Editing a minibinder against a bacterial Hsp90 activator homologue

A tryptophan on a β-strand is the landmark of this site on the target, a bacterial Activator of Hsp90 ATPase homologue 1/2-like C-terminal domain-containing protein. Facing it is a 63-residue minibinder. All structures and binding outcomes here are computer predictions, not measurements.

Target sequence: MNTNISRITINAPAAQVWNAITQPELVKQWQYGTDLITSWQAGSPIIFRNEWEGKIFEQKGTVFEFVPYSLVRYTLFAPRPDLEDAPENYLTMIYQLQETNGQTTLSIIQNDPRPRLEPATSESESTDESENSVLTALKQLVEG

Starting binder: LKKKWKYIEIDFPKTTPLEELYRTAVKLMNYLEKEFPDREVMASVLGNHVLSIAVFWVEEEEQ

Predicted starting complex, target first:
Amino acid sequence: MNTNISRITINAPAAQVWNAITQPELVKQWQYGTDLITSWQAGSPIIFRNEWEGKIFEQKGTVFEFVPYSLVRYTLFAPRPDLEDAPENYLTMIYQLQETNGQTTLSIIQNDPRPRLEPATSESESTDESENSVLTALKQLVEG
Amino acid sequence: LKKKWKYIEIDFPKTTPLEELYRTAVKLMNYLEKEFPDREVMASVLGNHVLSIAVFWVEEEEQ
Repeated sequence: MNTNISRITINAPAAQVWNAITQPELVKQWQYGTDLITSWQAGSPIIFRNEWEGKIFEQKGTVFEFVPYSLVRYTLFAPRPDLEDAPENYLTMIYQLQETNGQTTLSIIQNDPRPRLEPATSESESTDESENSVLTALKQLVEG
Repeated sequence: LKKKWKYIEIDFPKTTPLEELYRTAVKLMNYLEKEFPDREVMASVLGNHVLSIAVFWVEEEEQ
């Protein structure tokens, strides 16, 4: 299991951050044209699809939790040629919101159960999330 | 039949605009599809900074 955690603080109430991560029109803006296709019902499908110059980039999974203004959990299959499309090979994505003093901290947690193809060669380091282009786009969209 | 594949991952800096990852993926797919027209090519963008490329084909199993 490999866990990656990204955090960003957005100067807005949780409801505005929530809309940006769950409404397809808003997701399309900060994820560079990605179409989010879901009903957000637990057990229902979730699909992220993008198209660039006729090539389709699609990841799919299942919604597990949807707690407005607080938490969303879903799975995604990121294709890897040595792995079948089976539940044990899906990533788990968790978005958590915590509002304090009119600001919202968004945590994005990725749990990857898949075997690594290459050994890890680097130690974990703190990353300045203000340099993440996608999360910066989200912050700008919400604050903007 | 036995499925064969080649696979690479390309790490980009997190500051890289996501558009650049997608455009790079398209260029690589177009190149590989032209060079290997009888093979399947697939690409994905992972975690907003990793580009994966796979080329697939099948060969007969020896029994």

At the start, the binder's helix 1 lies across target Tyr32, Trp52, Lys55 and Phe57. Its strands meet the target loop around Pro81, and the loop before its helix follows target Glu131 and Ser133. Each mutant is made from the best design so far, called the incumbent, and compared with it. Edits always refer to the binder.

1. Q: Would you expect W5F+I8L+S44N+F56E to destabilise the binder–target complex? A: No, the complex is predicted to be stabilised, and this mutant becomes the incumbent. On strand 1, Phe5 keeps the tryptophan's contacts with target Pro81 and Asp82, while position 8 stays clear of the target. Asn44 on strand 2 grazes a wider patch than serine did, and Glu56 on strand 3 still rests against target Pro81. Such similar contacts do not explain the gain.

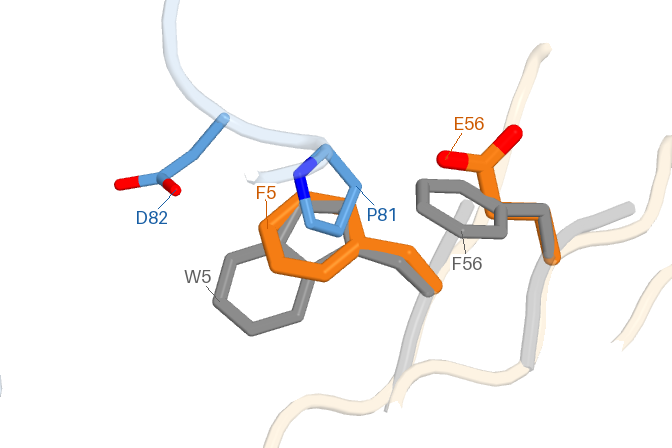
W5F and F56E beside target Pro81 and Asp82, with old side chains in gray, new ones in orange and target residues in blue. The close-ups each come from a single predicted structure, whose polar contacts are dashed; the text counts only contacts that most of the models share.

2. Q: Does F5W+M29L+N44S push the binder's affinity up or down? A: Down, by prediction. Trp5 holds target Pro81 but loses Asp82, and binder Glu56 comes off that proline. In the helix, Leu29 covers target Lys55 and Phe57 as methionine did. Ser44 gains a hydrogen bond to the backbone of target Pro79, so a new bond need not mean a better design.

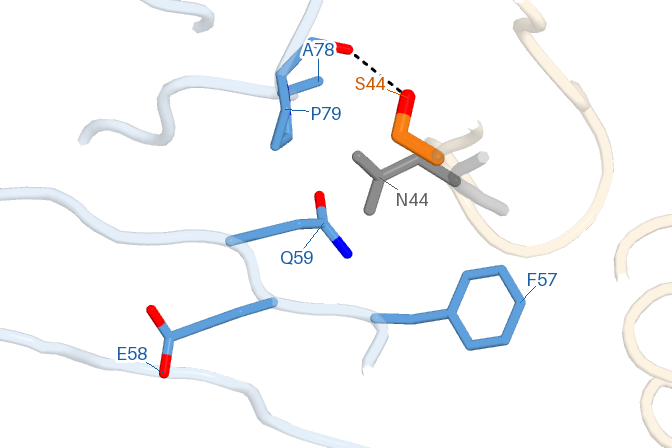
N44S with target Phe57, Gln59, Ala78 and Pro79.

3. Q: Would Y7A+L18A+L46D+E56D be a gain or a loss for binding? A: A large predicted loss. On strand 1, Ala7 gives up the tyrosine's packing against target Arg80, Pro81 and Leu117. In the helix, Ala18 reaches target Tyr32 but no longer Val134. The shorter Asp56 leaves target Pro81, and position 46 on strand 2 remains marginal. Stripping nonpolar surface from separate patches probably accounts for the damage.

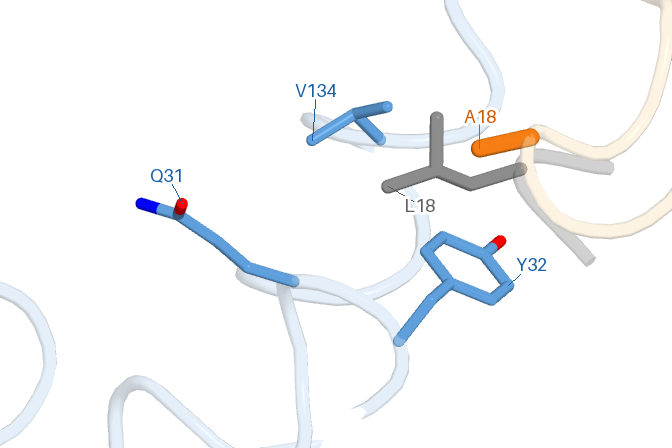
L18A with target Gln31, Tyr32 and Val134.

4. Q: Is L18D+N48G+E56D best labelled gain, loss or neutral for binding? A: Loss, and a large one in the prediction. The mutant cannot be placed reliably on the target, so its contacts are unknown. In the incumbent, Leu18 and loop residue Asn48 both lean on target Val134. A carboxylate at position 18 would plausibly be costly to bury there, and glycine has no side chain to offer.

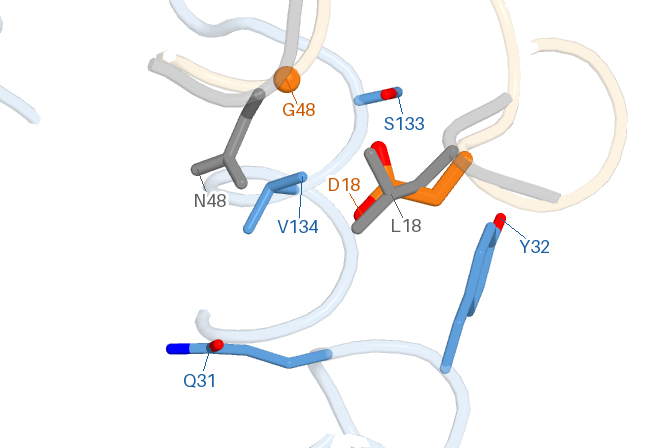
L18D and N48G with target Tyr32, Ser133 and Val134.

5. Q: Would you expect F5W+N44T+E56F to destabilise the complex? A: Yes, it is predicted to be less stable. Trp5 keeps target Pro81 and Asp82, Thr44 settles against target Gln59, and Phe56 only skims the proline that glutamate lay against. Extra aromatic bulk seems to bring no benefit at this target loop, though its effect cannot be separated from that of losing Asn44.

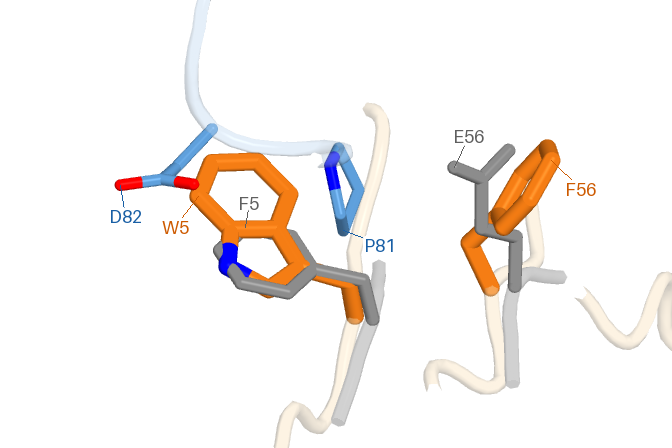
F5W and E56F with target Pro81 and Asp82.

6. Q: In your opinion, does F5L+L18V+V26F+E56D move affinity up or down? A: Far down, as computed. No dependable bound arrangement emerges. The incumbent's Val26, in the helix, nestles among target Trp52, Glu53, Lys55 and Phe57, where a phenyl ring may be too large. The other edits shrink side chains that face target Pro81 or Val134 and could also contribute.

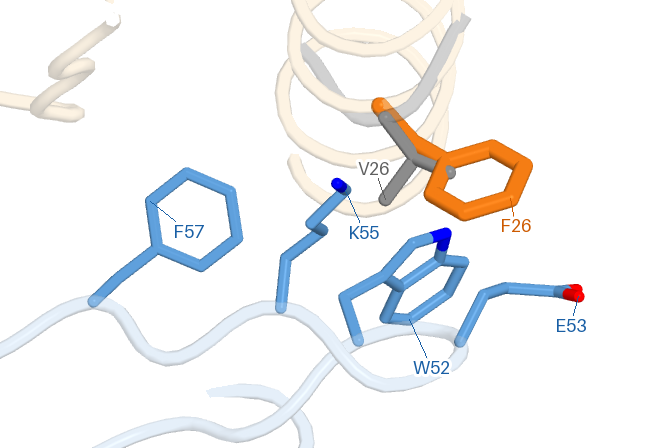
V26F with target Trp52, Glu53, Lys55 and Phe57.

7. Q: Would K14E+L18F+E19M be a gain or a loss for binding? A: A large loss is expected. Phe18 adds target Trp52 to the leucine's contacts, and its helix neighbour Met19 adds target Tyr32. In the preceding loop, however, Glu14 loses the lysine's hydrogen bonds to target Asn4 and Ser133, and binder Thr16 also releases that serine. The added nonpolar contact apparently cannot make up for a loosened loop.

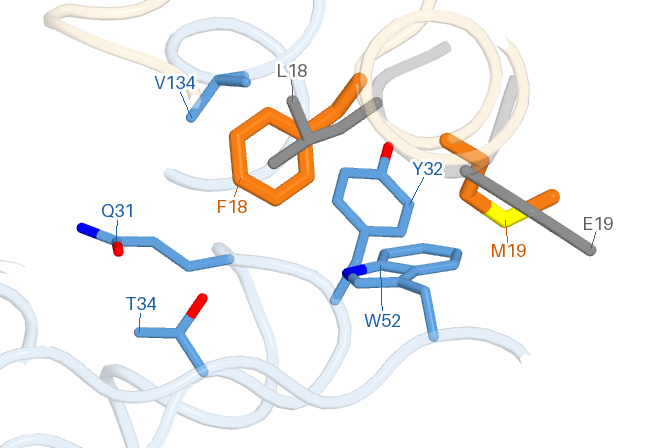
L18F and E19M with target Tyr32, Trp52 and Val134.

8. Q: How would you label L18A+M29S+N44E for binding: gain, loss or neutral? A: Loss, predicted to be large. Ala18 again falls short of target Val134. Ser29 hardly reaches target Lys55 and abandons Phe57, both of which methionine covered. Glu44 picks up target Ala78, but that is probably poor compensation for thinning the helix's hydrophobic face.

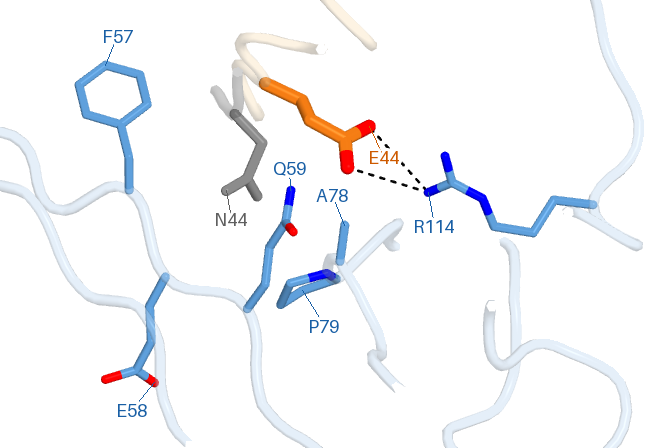
N44E with target Gln59, Ala78, Pro79 and Arg114.

9. Q: Should K14L+R23W+V45N+L46R destabilise the complex? A: Yes, the modelled complex is destabilised. Leu14 keeps target Ser133 but loses Asn4, while Trp23 in the helix lies on target Trp52 and Glu53. On strand 2, Asn45 loses the valine's backbone hydrogen bond to target Gln59. Arg46 forms a salt bridge with target Asp112 but sits near target Arg80, Arg114 and Arg116, so repulsion may offset that attraction.

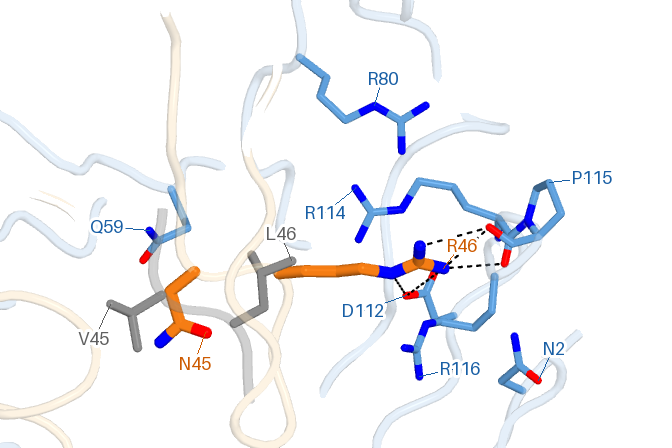
L46R and V45N with target Gln59, Arg80, Asp112, Arg114 and Arg116.

10. Q: Which way does K14H+T15N+N48M push affinity? A: Down, in the prediction. His14 keeps the hydrogen bond to target Asn4 but loses the backbone pairing with Ser133, as Asn15 gains one with target Glu131. Met48 adds target Trp30 to its contact with Val134. Farther away, binder Tyr7 leaves target Pro81 and Leu117, and binder Asn30 releases target Lys55. These scattered losses may outweigh the local additions.

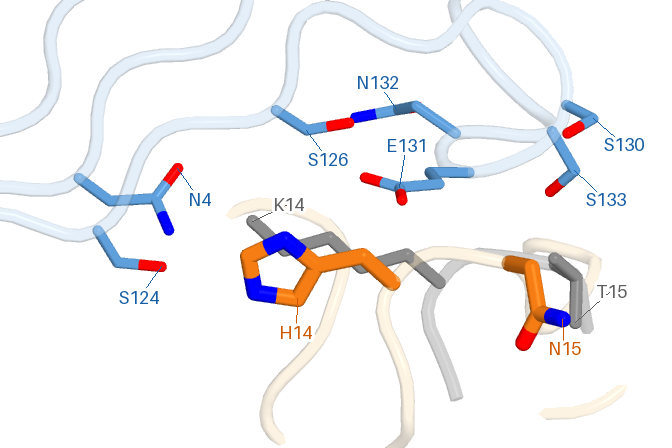
K14H and T15N with target Asn4, Glu131, Asn132 and Ser133.

11. Q: Is Y22F+M29I+N44E a gain or a loss for binding? A: A predicted loss. In the helix, Phe22 meets target Asn50, Trp52 and Phe57 just as tyrosine did, and Ile29 retains target Lys55 and Phe57. Glu44 again rests on target Ala78. The contacts offer no clear cause, leaving the missing hydroxyl, the branched isoleucine and the new charge all as candidates.

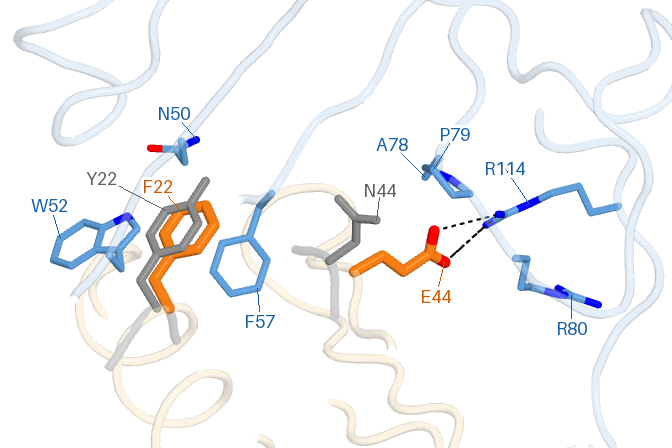
Y22F and N44E with target Asn50, Trp52, Phe57 and Ala78.

12. Q: Does K14H+R23H+E33D count as gain, loss or neutral for binding? A: Loss, as modelled. His14 trades a hydrogen bond with target Asn4 for one with Asn132. In the helix, His23 stays on target Trp52 and bonds to Glu53, while Asp33 preserves the salt bridge to target Lys55. The cost may lie elsewhere, since binder Asn30 loses that lysine and binder Tyr7 and Glu56 leave target Pro81.

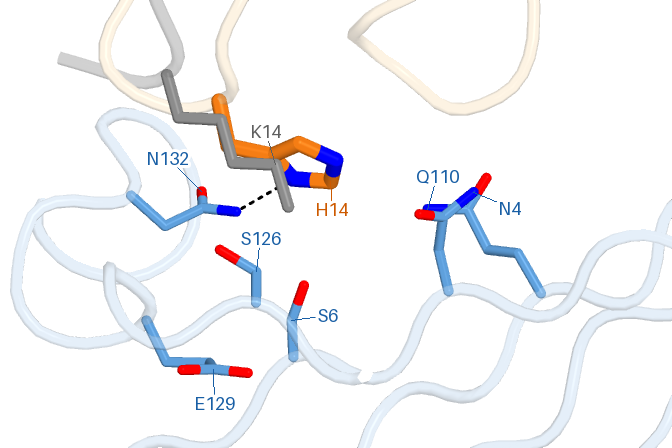
K14H with target Asn4, Ser6 and Asn132.

13. Q: Would you expect P13K+G47P+H49F to destabilise the complex? A: No, stabilisation is predicted, and this mutant is the new incumbent. Loop residue Gly47 only brushed target Gln110, whereas Pro47 sits against target Met93. On strand 3, Phe49 reaches target Asn132 and Val134 where histidine made no lasting contact, although binder Asn48 leaves that valine. Binder Asn44 gains a hydrogen bond to the backbone of target Pro79, and loop position 13 stays off the target. New hydrophobic packing, perhaps with a stiffer loop, is a likely explanation.

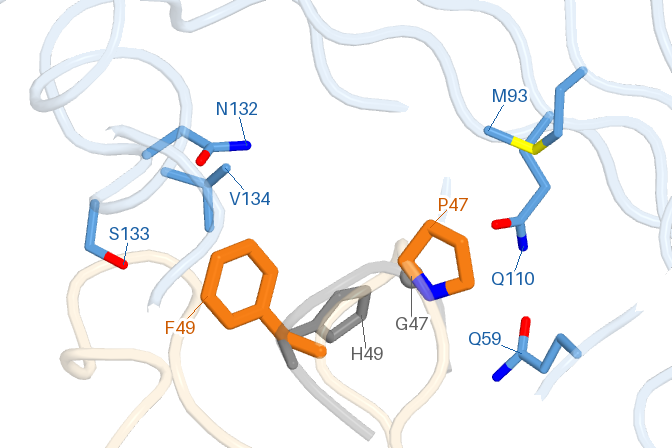
G47P and H49F with target Met93, Gln110, Asn132 and Val134.

14. Q: Would you say T16S+P17S+Y22W+R23F sends affinity up or down? A: Sharply down, by prediction. Trp22 and Phe23 keep their predecessors' partners, including target Trp52, and Ser16 still bonds to target Ser133. The rest of the loop fares worse: Ser17 loses the proline's contact with target Tyr32, Lys14 its backbone pairing with target Ser133, and Thr15 its packing against target Glu131. Either the loop edits or the bulkier helix face could be responsible.

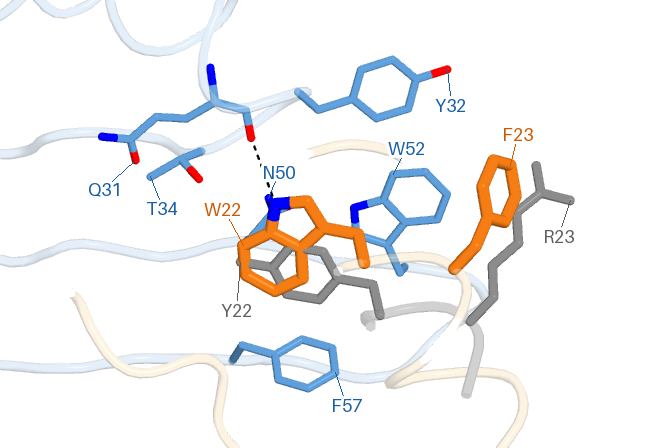
Y22W and R23F with target Tyr32, Asn50, Trp52 and Phe57.

15. Q: Would N44T+F49H+E56F be a gain or a loss for binding? A: A computed loss. His49 exchanges packing against target Asn132 and Val134 for a hydrogen bond to Ser133. Thr44 touches target Gln59 but drops the bond to Pro79, and Phe56 stays on target Pro81. This fits a preference for a nonpolar ring at position 49, without isolating it.

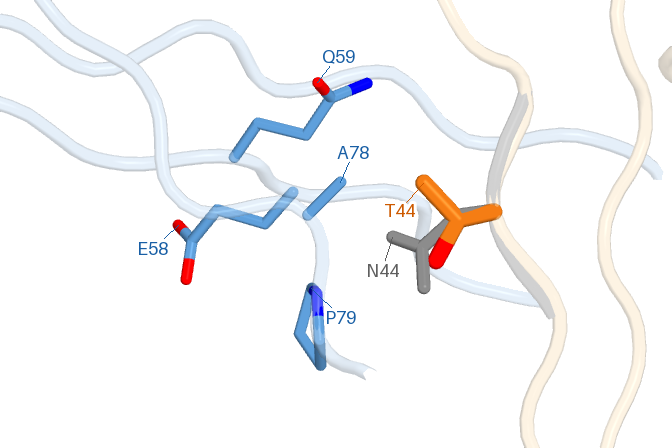
N44T with target Glu58, Gln59, Ala78 and Pro79.

16. Q: Which binding label suits T16D+P17A+Y22W: gain, loss or neutral? A: Loss, expected to be large. Asp16 lets go of target Ser133, and Ala17 of target Tyr32. Binder Lys13 replaces Lys14 in pairing with that serine, suggesting that the loop has slipped along the target. Trp22 again keeps the tyrosine's partners, but it appears only alongside loop edits, so its own effect is unresolved.

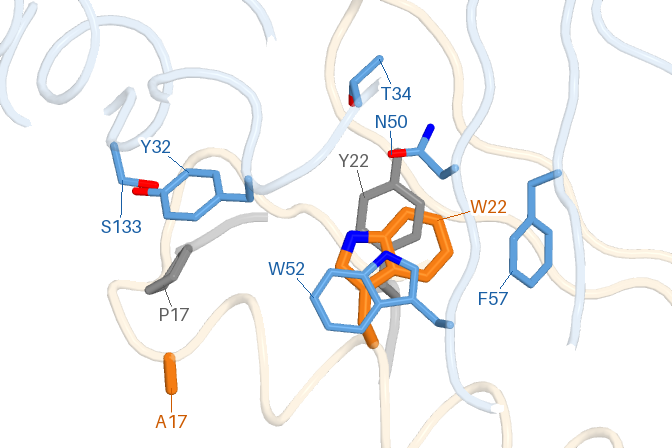
Y22W and P17A with target Tyr32, Trp52, Phe57 and Ser133.

17. Q: Is E19A+Y22I+V26I+N44E likely to destabilise the complex? A: Yes, severely, according to the prediction. The mutant's position is too uncertain for contacts to be read. In the incumbent, Glu19, Tyr22 and Val26 all touch target Trp52, and Asn44 bonds to target Pro79. Reshaping so much of the tryptophan's cradle, including removing an aromatic ring, plausibly spoils the fit.

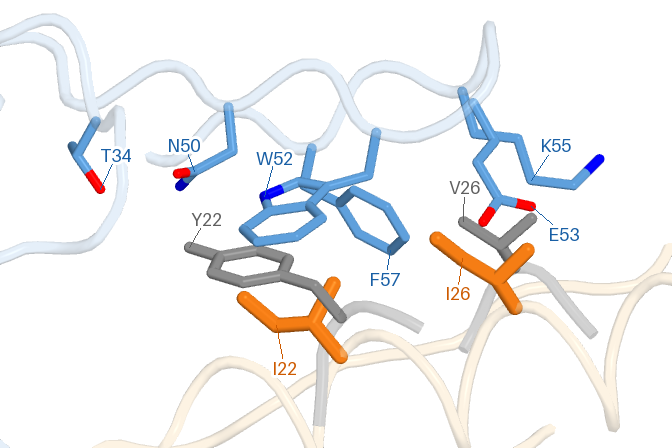
V26I and Y22I with target Asn50, Trp52, Lys55 and Phe57.

18. Q: Does T15S+M42S+S52E push affinity up or down? A: Up, by prediction, and these edits are kept. On strand 3, Glu52 forms a salt bridge with target Arg114 where serine had no stable partner. Ser15 preserves the threonine's contacts with target Glu131, and Ser42 on strand 2 gives up only a faint touch on target Pro79. Binder Ala43 gains target Phe57, though Tyr7 leaves target Pro81 and binder Glu9 nears the like-charged target Glu118. The salt bridge is a plausible source of the gain, but it is not tested alone.

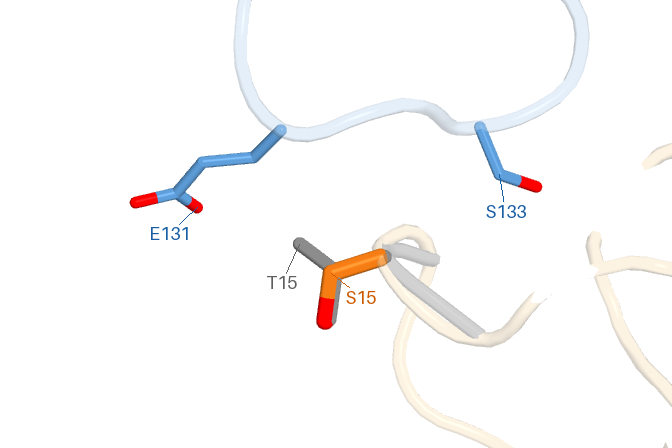
T15S with target Glu131 and Ser133.

The best design is mutant 18, which carries W5F+I8L+P13K+T15S+M42S+S44N+G47P+H49F+S52E+F56E, accumulated from mutants 1, 13 and 18. It is predicted to bind far better than the starting binder, and its interface is modelled with confidence.

Final binder: LKKKFKYLEIDFKKSTPLEELYRTAVKLMNYLEKEFPDREVSANVLPNFVLEIAVEWVEEEEQ

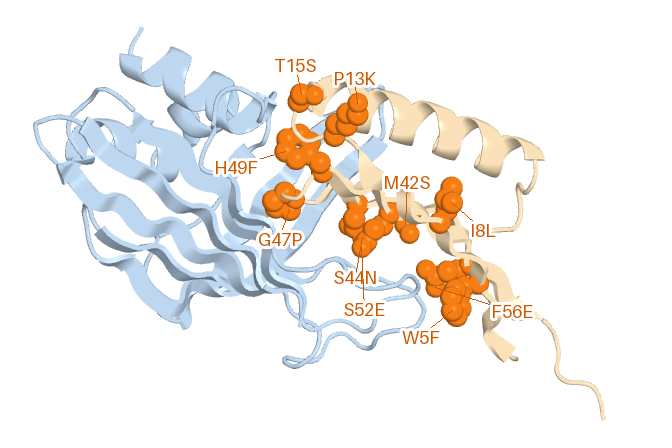
The whole final complex, with the target in pale blue, the binder in pale orange and side chains that differ from the start as orange spheres.

What does this target want from a binder? Because every mutant combines edits, preferences at single positions are inferences. The predictions favor a closely fitted helix face: Leu18 against target Tyr32 and Val134, Tyr22 and a compact Val26 against target Trp52 and Phe57, and Met29 over target Lys55 and Phe57. Binder Asn30 and Glu33 give that lysine polar partners. They also favor a loop at binder positions 14 to 17 that keeps its backbone hydrogen bonds with target Glu131 and Ser133.

Along the binder's sheet and its turn, the predictions favor Phe5, Tyr7 and Glu56 around the target's Arg80 to Asp82 loop, with Asn44 and Val45 hydrogen bonding to target Pro79 and Gln59 respectively. Nonpolar Pro47 and Phe49 suit target Met93 and Val134, and an acid at binder position 52 suits target Arg114.

The predictions go against mutants that shrink, enlarge or charge binder Leu18, replace Tyr22, add bulk at Val26, disturb Lys14, Thr16 or Pro17, or set an arginine among the target's arginines. New contacts appear most useful when they extend the interface while leaving the helix and its preceding loop seated.